# A helical minibinder against a bacterial nicotinate-nucleotide pyrophosphorylase

The surface this binder covers is a patch of short helices and loops on a probable bacterial nicotinate-nucleotide pyrophosphorylase. It mixes proline and methionine side chains with acidic groups and exposed backbone. The binder, 87 residues long, meets it mainly with its first two helices and their adjoining loops.

Target sequence: MSPVFDESERRAALELIHLALNEDLADRGDLTTAAIIPPSAQGAVSIVARRPGIVSGLPIVPLVFQKVDPQVRVELQVADGDRVDRGTVTAVLTGSTRSLLIGERTALNFLTHLSGVASLTRKFVDLAHGTRAKILDTRKTLPGWRALEKYAVRCGGGVNHRMGLYDGVLIKDNHLAAWIGLEDRPTLREAVTRARTTSPAGVTIEVEVDSLAQLQDVLQAAPDIVLLDNMPPDMMREAIALRDQQAPQVRLEASGSVTLDSVAAIAATGVDRISIGALTHSAPALDLAFDWGALA

Starting binder: MSRRFRKALRPLRYLERRLEANGGDASKMSEDNLKYVVNILNDDDDDETEDEERRSAEMHDRLKAVYADPSLSFAEKLQRMNRLVDQ

Predicted complex (target, then binder):
């Protein structure tokens, strides 16, 4: 199913485009273009992939040029989520040469970054193929970029974890360590029960555990998800067996120390979910560029 | 102790307890477990200083060498990995 770029992504993109163009142009604009390029010059360029990957962010390209020069025509040649190879033309742009030059880096900065996130996500998704595991992002996103980065994860075939603190409960040891109330500190199980009774109906309740003893205890409170923190594969298999026996409806999520070298073994354990911070904080950019000479 | 080293200790202690519970018989333990431990130190998801990153990279190389050594049994690899990380 194709990922949806809707109003929330569009709004986030427009805010970031405003910031990006202001930092690039300030009050003086593009000094080089003004000095070298005649105002009447017209041109055509292609956005070309220079390496294989998954494209994400193509709908942002026309949004950039709508701010720079709405007369620039942008024709998208592929869709977000599509696999591209070296030489694939993803878009063709025509219009003022000055406008194409002014918007070039901003358009590519969005496209290369988001395509990098989508491409890394697809590598993990492919390595989990044939298992039940879903590849998920985290809240480890660049400030202001979360909506777009989580969209790029969807383009790569991943699934979004909660969009923010407002979107779900995730109880960790640090929440209990920070307890400063007059009552005795609740156990993890008691914290799950309290979250269920105090949170709005339908809110997902997730709790992190780092031992099988903690898992056995929290399963009694029927959380929606239990996050298995930093467990080796055989320990995950024991966790799954325990869940199957005591609370088969509870989903299990693997997190911590997930790499391209480890994800297949983790997925093969039978966990339902694998969350990976690196998808959004360590994805290398996909090399896409304007090609001025091949198509103009 | 770096966050990556702390992350490696808990899996290693679990694996030791499982081996001990099996009477030293590693035939029921998945080969993937030791690879998982090696990969913990290759995880870029941690907040670490440059010194901690250097130490983690050095430890990663040492764990890879233990893992790749064909002369070591599973139990011997596990014992050596525990000694390396617990320093």
């Amino acid at each position: 199913m194709s990922p949806v770029f809707d109003e929330s992504e569009r709004r986030a993109a427009l805010e970031l485009i405003h910031l990006a163009l202001n930092e690039d142009l300030a009050d003086r604009g593009d000094l080089t273009t003004a000095a070298i390029i005649p105002p009447s010059a017209q041109g055509a360029v292609s956005i070309v992939a220079r390496r294989p990957g998954i494209v994400s962010g193509l709908p942002i390209v026309p949004l950039v040029f709508q701010k720079v020069d709405p007369q620039v025509r942008v024709e998208l040649q592929v869709a977000d989520g599509d696999r591209v190879d070296r030489g694939t033309v993803t878009a063709v742009l025509t219009g003022s040469t000055r406008s194409l030059l002014i918007g070039e880096r901003t358009a590519l900065n969005f496209l290369t970054h988001l395509s990098g996130v989508a491409s890394l996500t697809r590598k993990f998704v492919d390595l989990a193929h044939g298992t039940r595991a879903k590849i998920l992002d985290t809240r480890k996103t660049l400030p202001g970029w979360r909506a777009l980065e989580k969209y790029a994860v969807r383009c790569g075939g991943g699934v979004n974890h909660r969009m923010g603190l407002y979107d779900g409960v995730l109880i960790k040891d640090n929440h209990l360590a920070a307890w400063i109330g007059l009552e005795d500190r609740p156990t993890l199980r008691e914290a799950v029960t309290r979250a269920r009774t105090t949170s709005p109906a339908g809110v997902t309740i997730e709790v992190e555990v780092d031992s099988l003893a903690q898992l056995q205890d929290v399963l009694q409170a029927a959380p929606d998800i239990v996050l298995l923190d930093n467990m080796p594969p055989d320990m995950m298999r024991e966790a799954i067996a325990l869940r199957d026996q005591q609370a088969p409806q509870v989903r299990l999520e693997a997190s911590g120390s997930v790499t391209l070298d480890s994800v297949a073994a983790i997925a093969a354990t039978g966990v339902d979910r694998i969350s990976i911070g690196a998808l959004t904080h360590s994805a290398p950019a996909l090399d896409l560029a304007f090609d001025w000479g091949a198509l103009a | 102790m770096s966050r990556r080293f702390r992350k490696a200790l808990r899996p290693l202690r679990y694996l030791e307890r499982r081996l001990e519970a099996n009477g030293g018989d590693a035939s029921k333990m998945s080969e993937d477990n030791l690879k998982y431990v090696v990969n913990i130190l290759n995880d870029d998801d941690d907040d670490e200083t440059e010194d901690e990153e250097r130490r983690s990279a050095e430890m990663h190389d040492r764990l890879k060498a233990v893992y790749a050594d064909p002369s070591l049994s599973f139990a011997e690899k596990l014992q050596r990995m525990n000694r390396l990380v617990d320093q």

On the target, P232, P233 and M235 offer nonpolar surface, with the acids D234 and E238 close by and a loop carrying S257 and T259 alongside. All structures here are computed, and each effect on binding is judged from those models rather than measured. Every trial mutates the template, meaning the best design so far, and is compared with it.

## Trial 1: Y14R

Y14R, in the binder's first helix, ranks far worse. The tyrosine lies against target P232, D234, M235 and E238 and hydrogen-bonds to E238. With arginine, the model cannot place the binder reliably. A positive charge might seem to suit the nearby acids, but a flexible chain probably cannot replace a broad ring over proline and methionine.

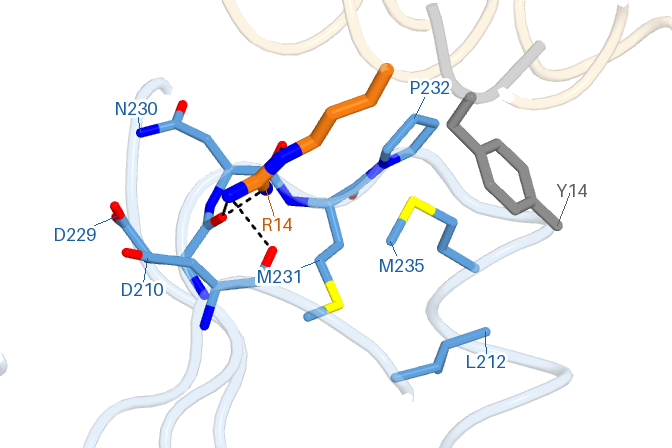
Y14R near target P232 and M235, with the old side chain in gray, the new one in orange and target residues in blue. Throughout, dashed lines are the polar contacts of just the one model drawn; only those that persist from model to model count as bonds in the text.

## Trial 2: N33R

Predicted binding is greatly reduced by N33R. From the second helix, binder N33 hydrogen-bonds to both the side chain and backbone of target D234. The mutant has no dependable docked structure, which suggests that arginine is too long for this close polar contact despite its complementary charge.

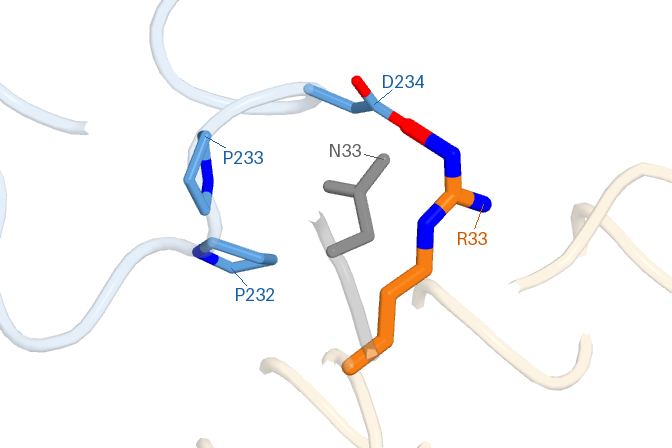
N33R with target P232, P233 and D234.

## Trial 3: R18A

R18A also ranks far worse. Binder R18, one helical turn from Y14, forms a salt bridge with target E238. Alanine has neither the reach nor the charge to do so, and the binder's placement becomes uncertain. The ion pair appears to help anchor the first helix.

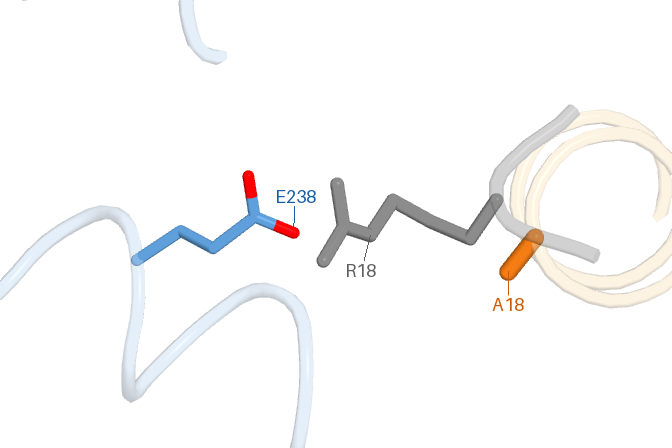
R18A with target E238.

## Trial 4: D32N

With D32N, predicted binding is reduced. Binder D32, in the second helix, rests against target A265, and the asparagine variant yields no trustworthy complex. The mutation preserves size while removing a charge, so that one nonpolar contact does not explain the loss. The starting design remains the template.

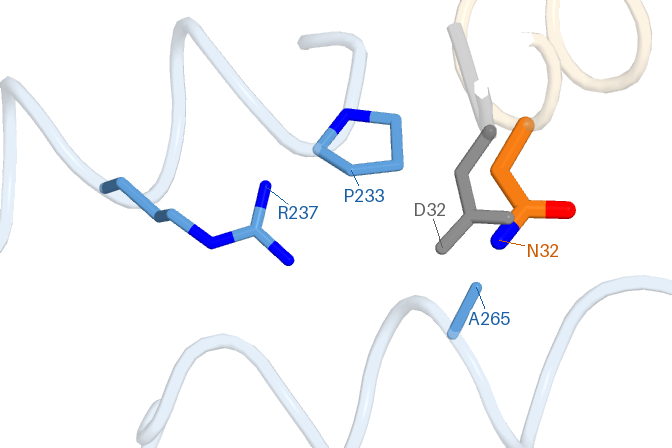
D32N with target P233, R237 and A265.

## Trial 5: Y14W

Y14W ranks better and becomes the template. Tryptophan gives up the tyrosine's hydrogen bond to target E238 but still covers P232, D234, M235 and E238. Taken with Y14R, this suggests that aromatic surface matters more here than the hydroxyl.

Elsewhere, binder D32 gains contact with target P233 and a salt bridge to R237, although it also approaches the like charge of D234. Some of the benefit may come from this adjustment.

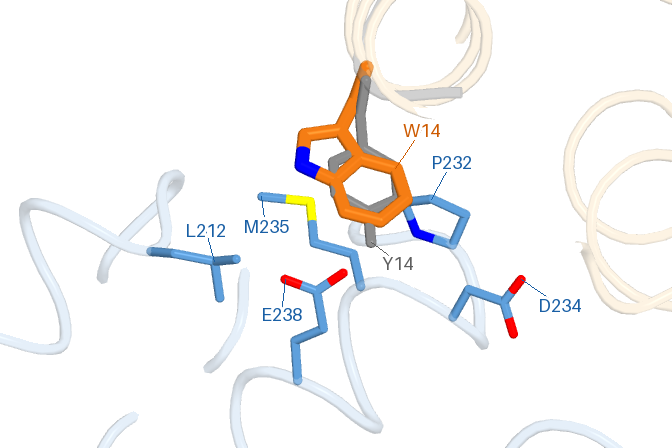
Y14W with target L212, P232, D234, M235 and E238.

## Trial 6: R18K

R18K leaves predicted binding essentially unchanged. Lysine keeps the salt bridge to target E238, while binder Y36 loses hydrogen bonds to target N230 and the backbone of G256. Either long, positive side chain seems adequate at position 18, and the template retains arginine.

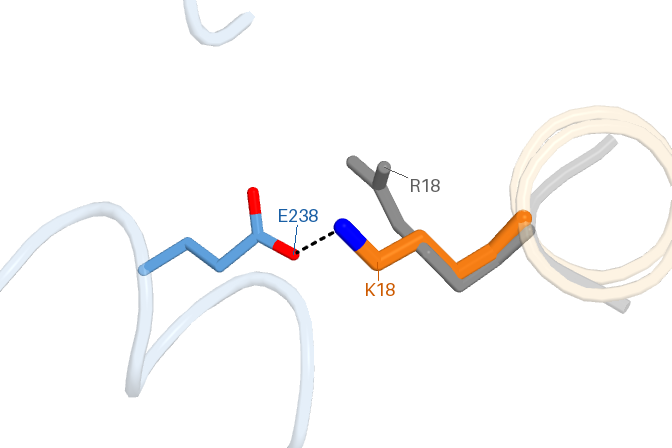
R18K with target E238.

## Trial 7: R18K/N33A

The pair R18K/N33A ranks far worse. The model no longer settles on a binding arrangement. Since R18K alone is tolerated in this template, N33A is the likely cause: a methyl group cannot make asparagine's side-chain hydrogen bonds to target D234. Neither mutation is kept.

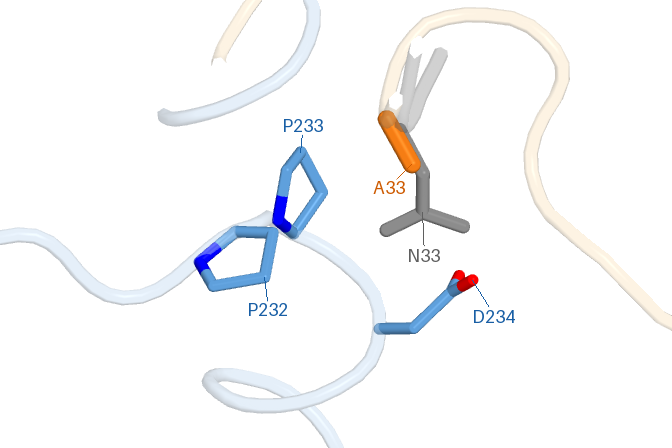
N33A with target P232, P233 and D234.

## Trial 8: D43A

Predicted binding is about the same with D43A, in the loop after the binder's second helix. Alanine still touches target S257 but loses the aspartate's hydrogen bond to its backbone. Binder Y36 again loses its bonds to target N230 and G256. These interactions appear dispensable, and the template stays as it is.

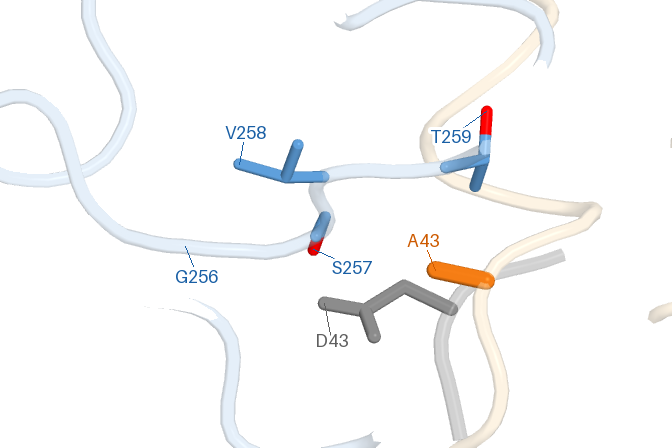
D43A with target G256, S257, V258 and T259.

## Trial 9: N33S

N33S improves predicted binding and is carried forward. Serine keeps the hydrogen bonds to the side chain and backbone of target D234, while binder Y36 loses one to the backbone of M231. The contacts do not show why serine outdoes asparagine, though it may fit more easily. Together with the arginine and alanine variants, the result points to a need for a small hydrogen-bond donor.

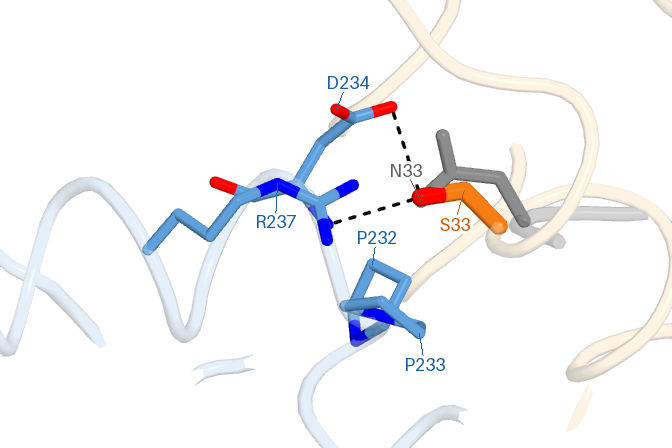
N33S with target P232, P233, D234 and R237.

## Trial 10: I40V/D43M

I40V/D43M ranks level with the template and is not adopted. At binder position 40, in the second helix, the shorter valine only grazes target S257, which isoleucine lies against. Methionine at 43 trades hydrogen bonds to S257 for nonpolar contact with S257 and T259. Binder W14 also loses a contact that it makes with target L212 in the template. The changes may offset one another, or each may matter little.

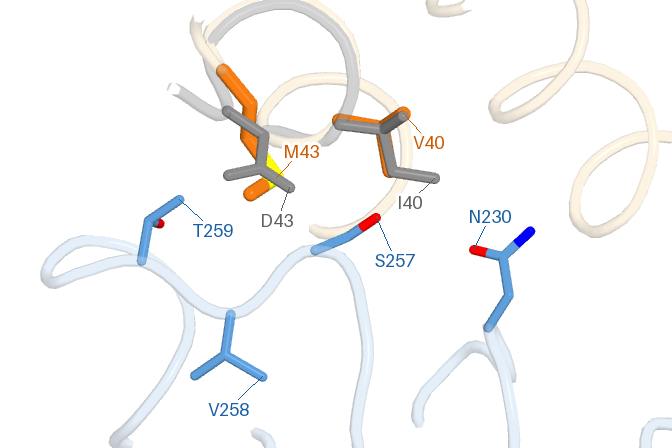
I40V/D43M with target N230, S257, V258 and T259.

## Trial 11: K35N/D46P

Predicted binding improves with K35N/D46P, and both mutations enter the template. Binder position 35, in the second helix, only brushes target D261 as either lysine or asparagine. In the following loop, D46 has no lasting target contact, and proline makes only a glancing one with H281. Binder D43 loses its hydrogen bond to the backbone of target S257.

These contacts do not account for the gain. Proline may stiffen the loop, but neither mutation is tested alone.

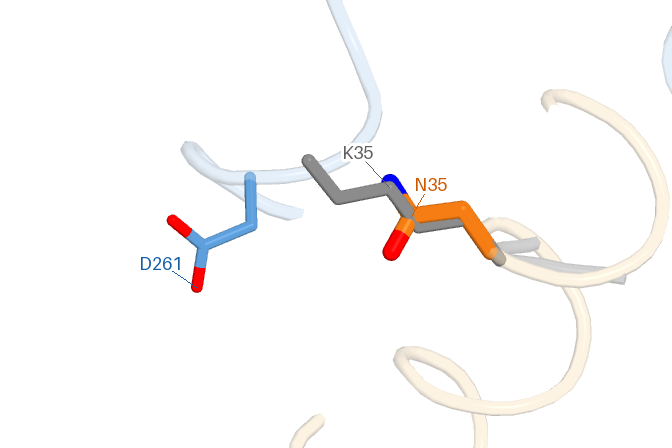
K35N with target D261.

## Trial 12: L15F

L15F ranks far worse. Leucine, next to W14 in the binder's first helix, sits against target P232, and phenylalanine extends that contact to D234. Binder S30 gains hydrogen bonds to target D234 and R237. However, binder K7 loses its backbone hydrogen bond to target N230, and binder D32 withdraws from P233 and D234.

The bulkier ring may shift the binder out of its preferred seating, at a cost the new contacts cannot repay. Leucine stays.

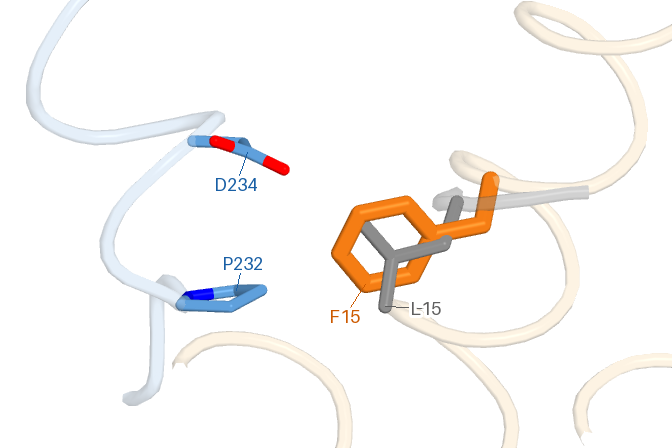
L15F with target P232 and D234.

## Trial 13: D44P/R83A

D44P/R83A ranks better, giving a new template. Binder D44, in the loop after the second helix, just skims target S282, and proline makes no persistent contact. Position 83, in the fourth helix, has no regular contact before or after. Any benefit is therefore probably indirect, perhaps through loop rigidity or the binder's own fold, and cannot be assigned to either mutation.

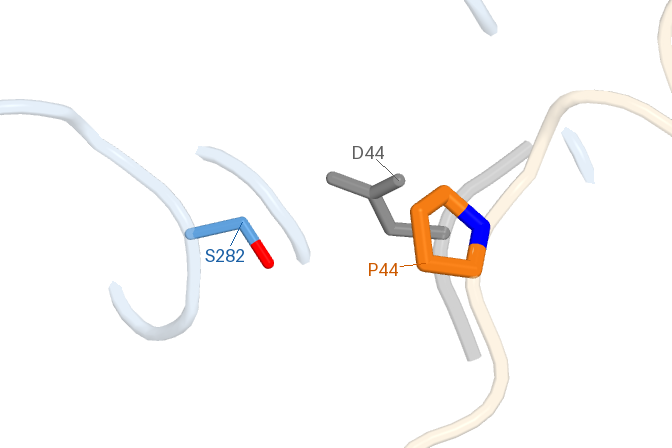
D44P with target S282.

## Trial 14: K7R/K28A

K7R/K28A makes no appreciable difference to predicted binding. Arginine at binder position 7, in the first helix, keeps the backbone hydrogen bond to target N230 and adds a bond to S257. Loop position 28 remains at the fringe of target D234, while binder N39 loses its hydrogen bond to target T259. The exchange brings no net advantage, so neither mutation is kept.

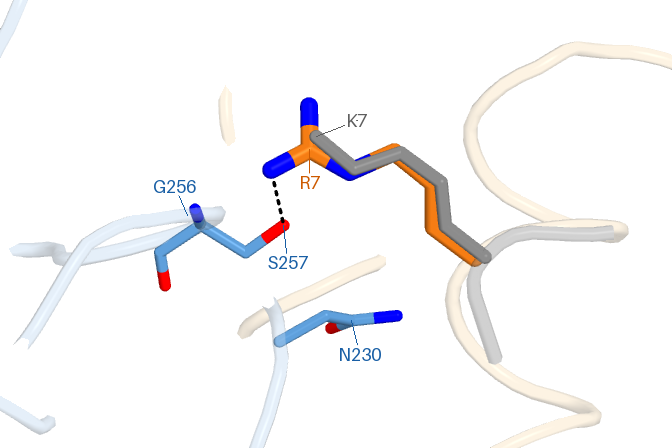
K7R with target N230, G256 and S257.

## The resulting design

The best design is the template from trial 13, carrying Y14W/N33S/K35N/D44P/D46P/R83A. It ranks far better than the start, and its interface is predicted with confidence.

Final binder: MSRRFRKALRPLRWLERRLEANGGDASKMSEDSLNYVVNILNDPDPDETEDEERRSAEMHDRLKAVYADPSLSFAEKLQRMNALVDQ

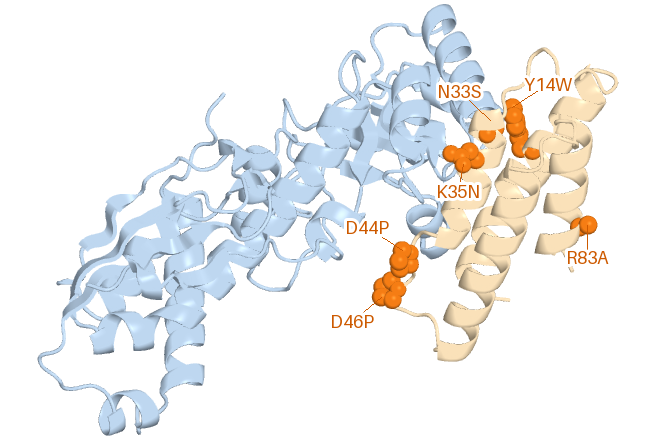
The final complex, with the target in pale blue, the binder in pale orange and the side chains that differ from the start as orange spheres.

## What this target wants from a binder

The predictions favor a binder centered on the target segment from P232 to E238. Binder position 14 calls for a large aromatic, preferably tryptophan, covering target L212, D234, M235 and E238. Beside it, leucine at 15 fits against target P232. Position 18 needs a long positive side chain, arginine or lysine, for target E238. Position 33 needs a small hydrogen-bond donor for target D234, with serine the best of those tried. Aspartate is favored at 32, where it can pair with target R237.

In the final model, binder R10 also pairs with target D210 and D229, and binder Y36 lies across target M231, P232, P233 and I266, although neither position is tested by mutation. Binder position 43, by the target's S257 loop, is permissive. Prolines at 44 and 46 appear in better-ranked designs, but only alongside other mutations.

The predictions argue against arginine at 14 or 33, alanine at 18 and probably 33, asparagine at 32, and phenylalanine at 15. On this acidic surface, they favor positive charge only where the side chain also fits.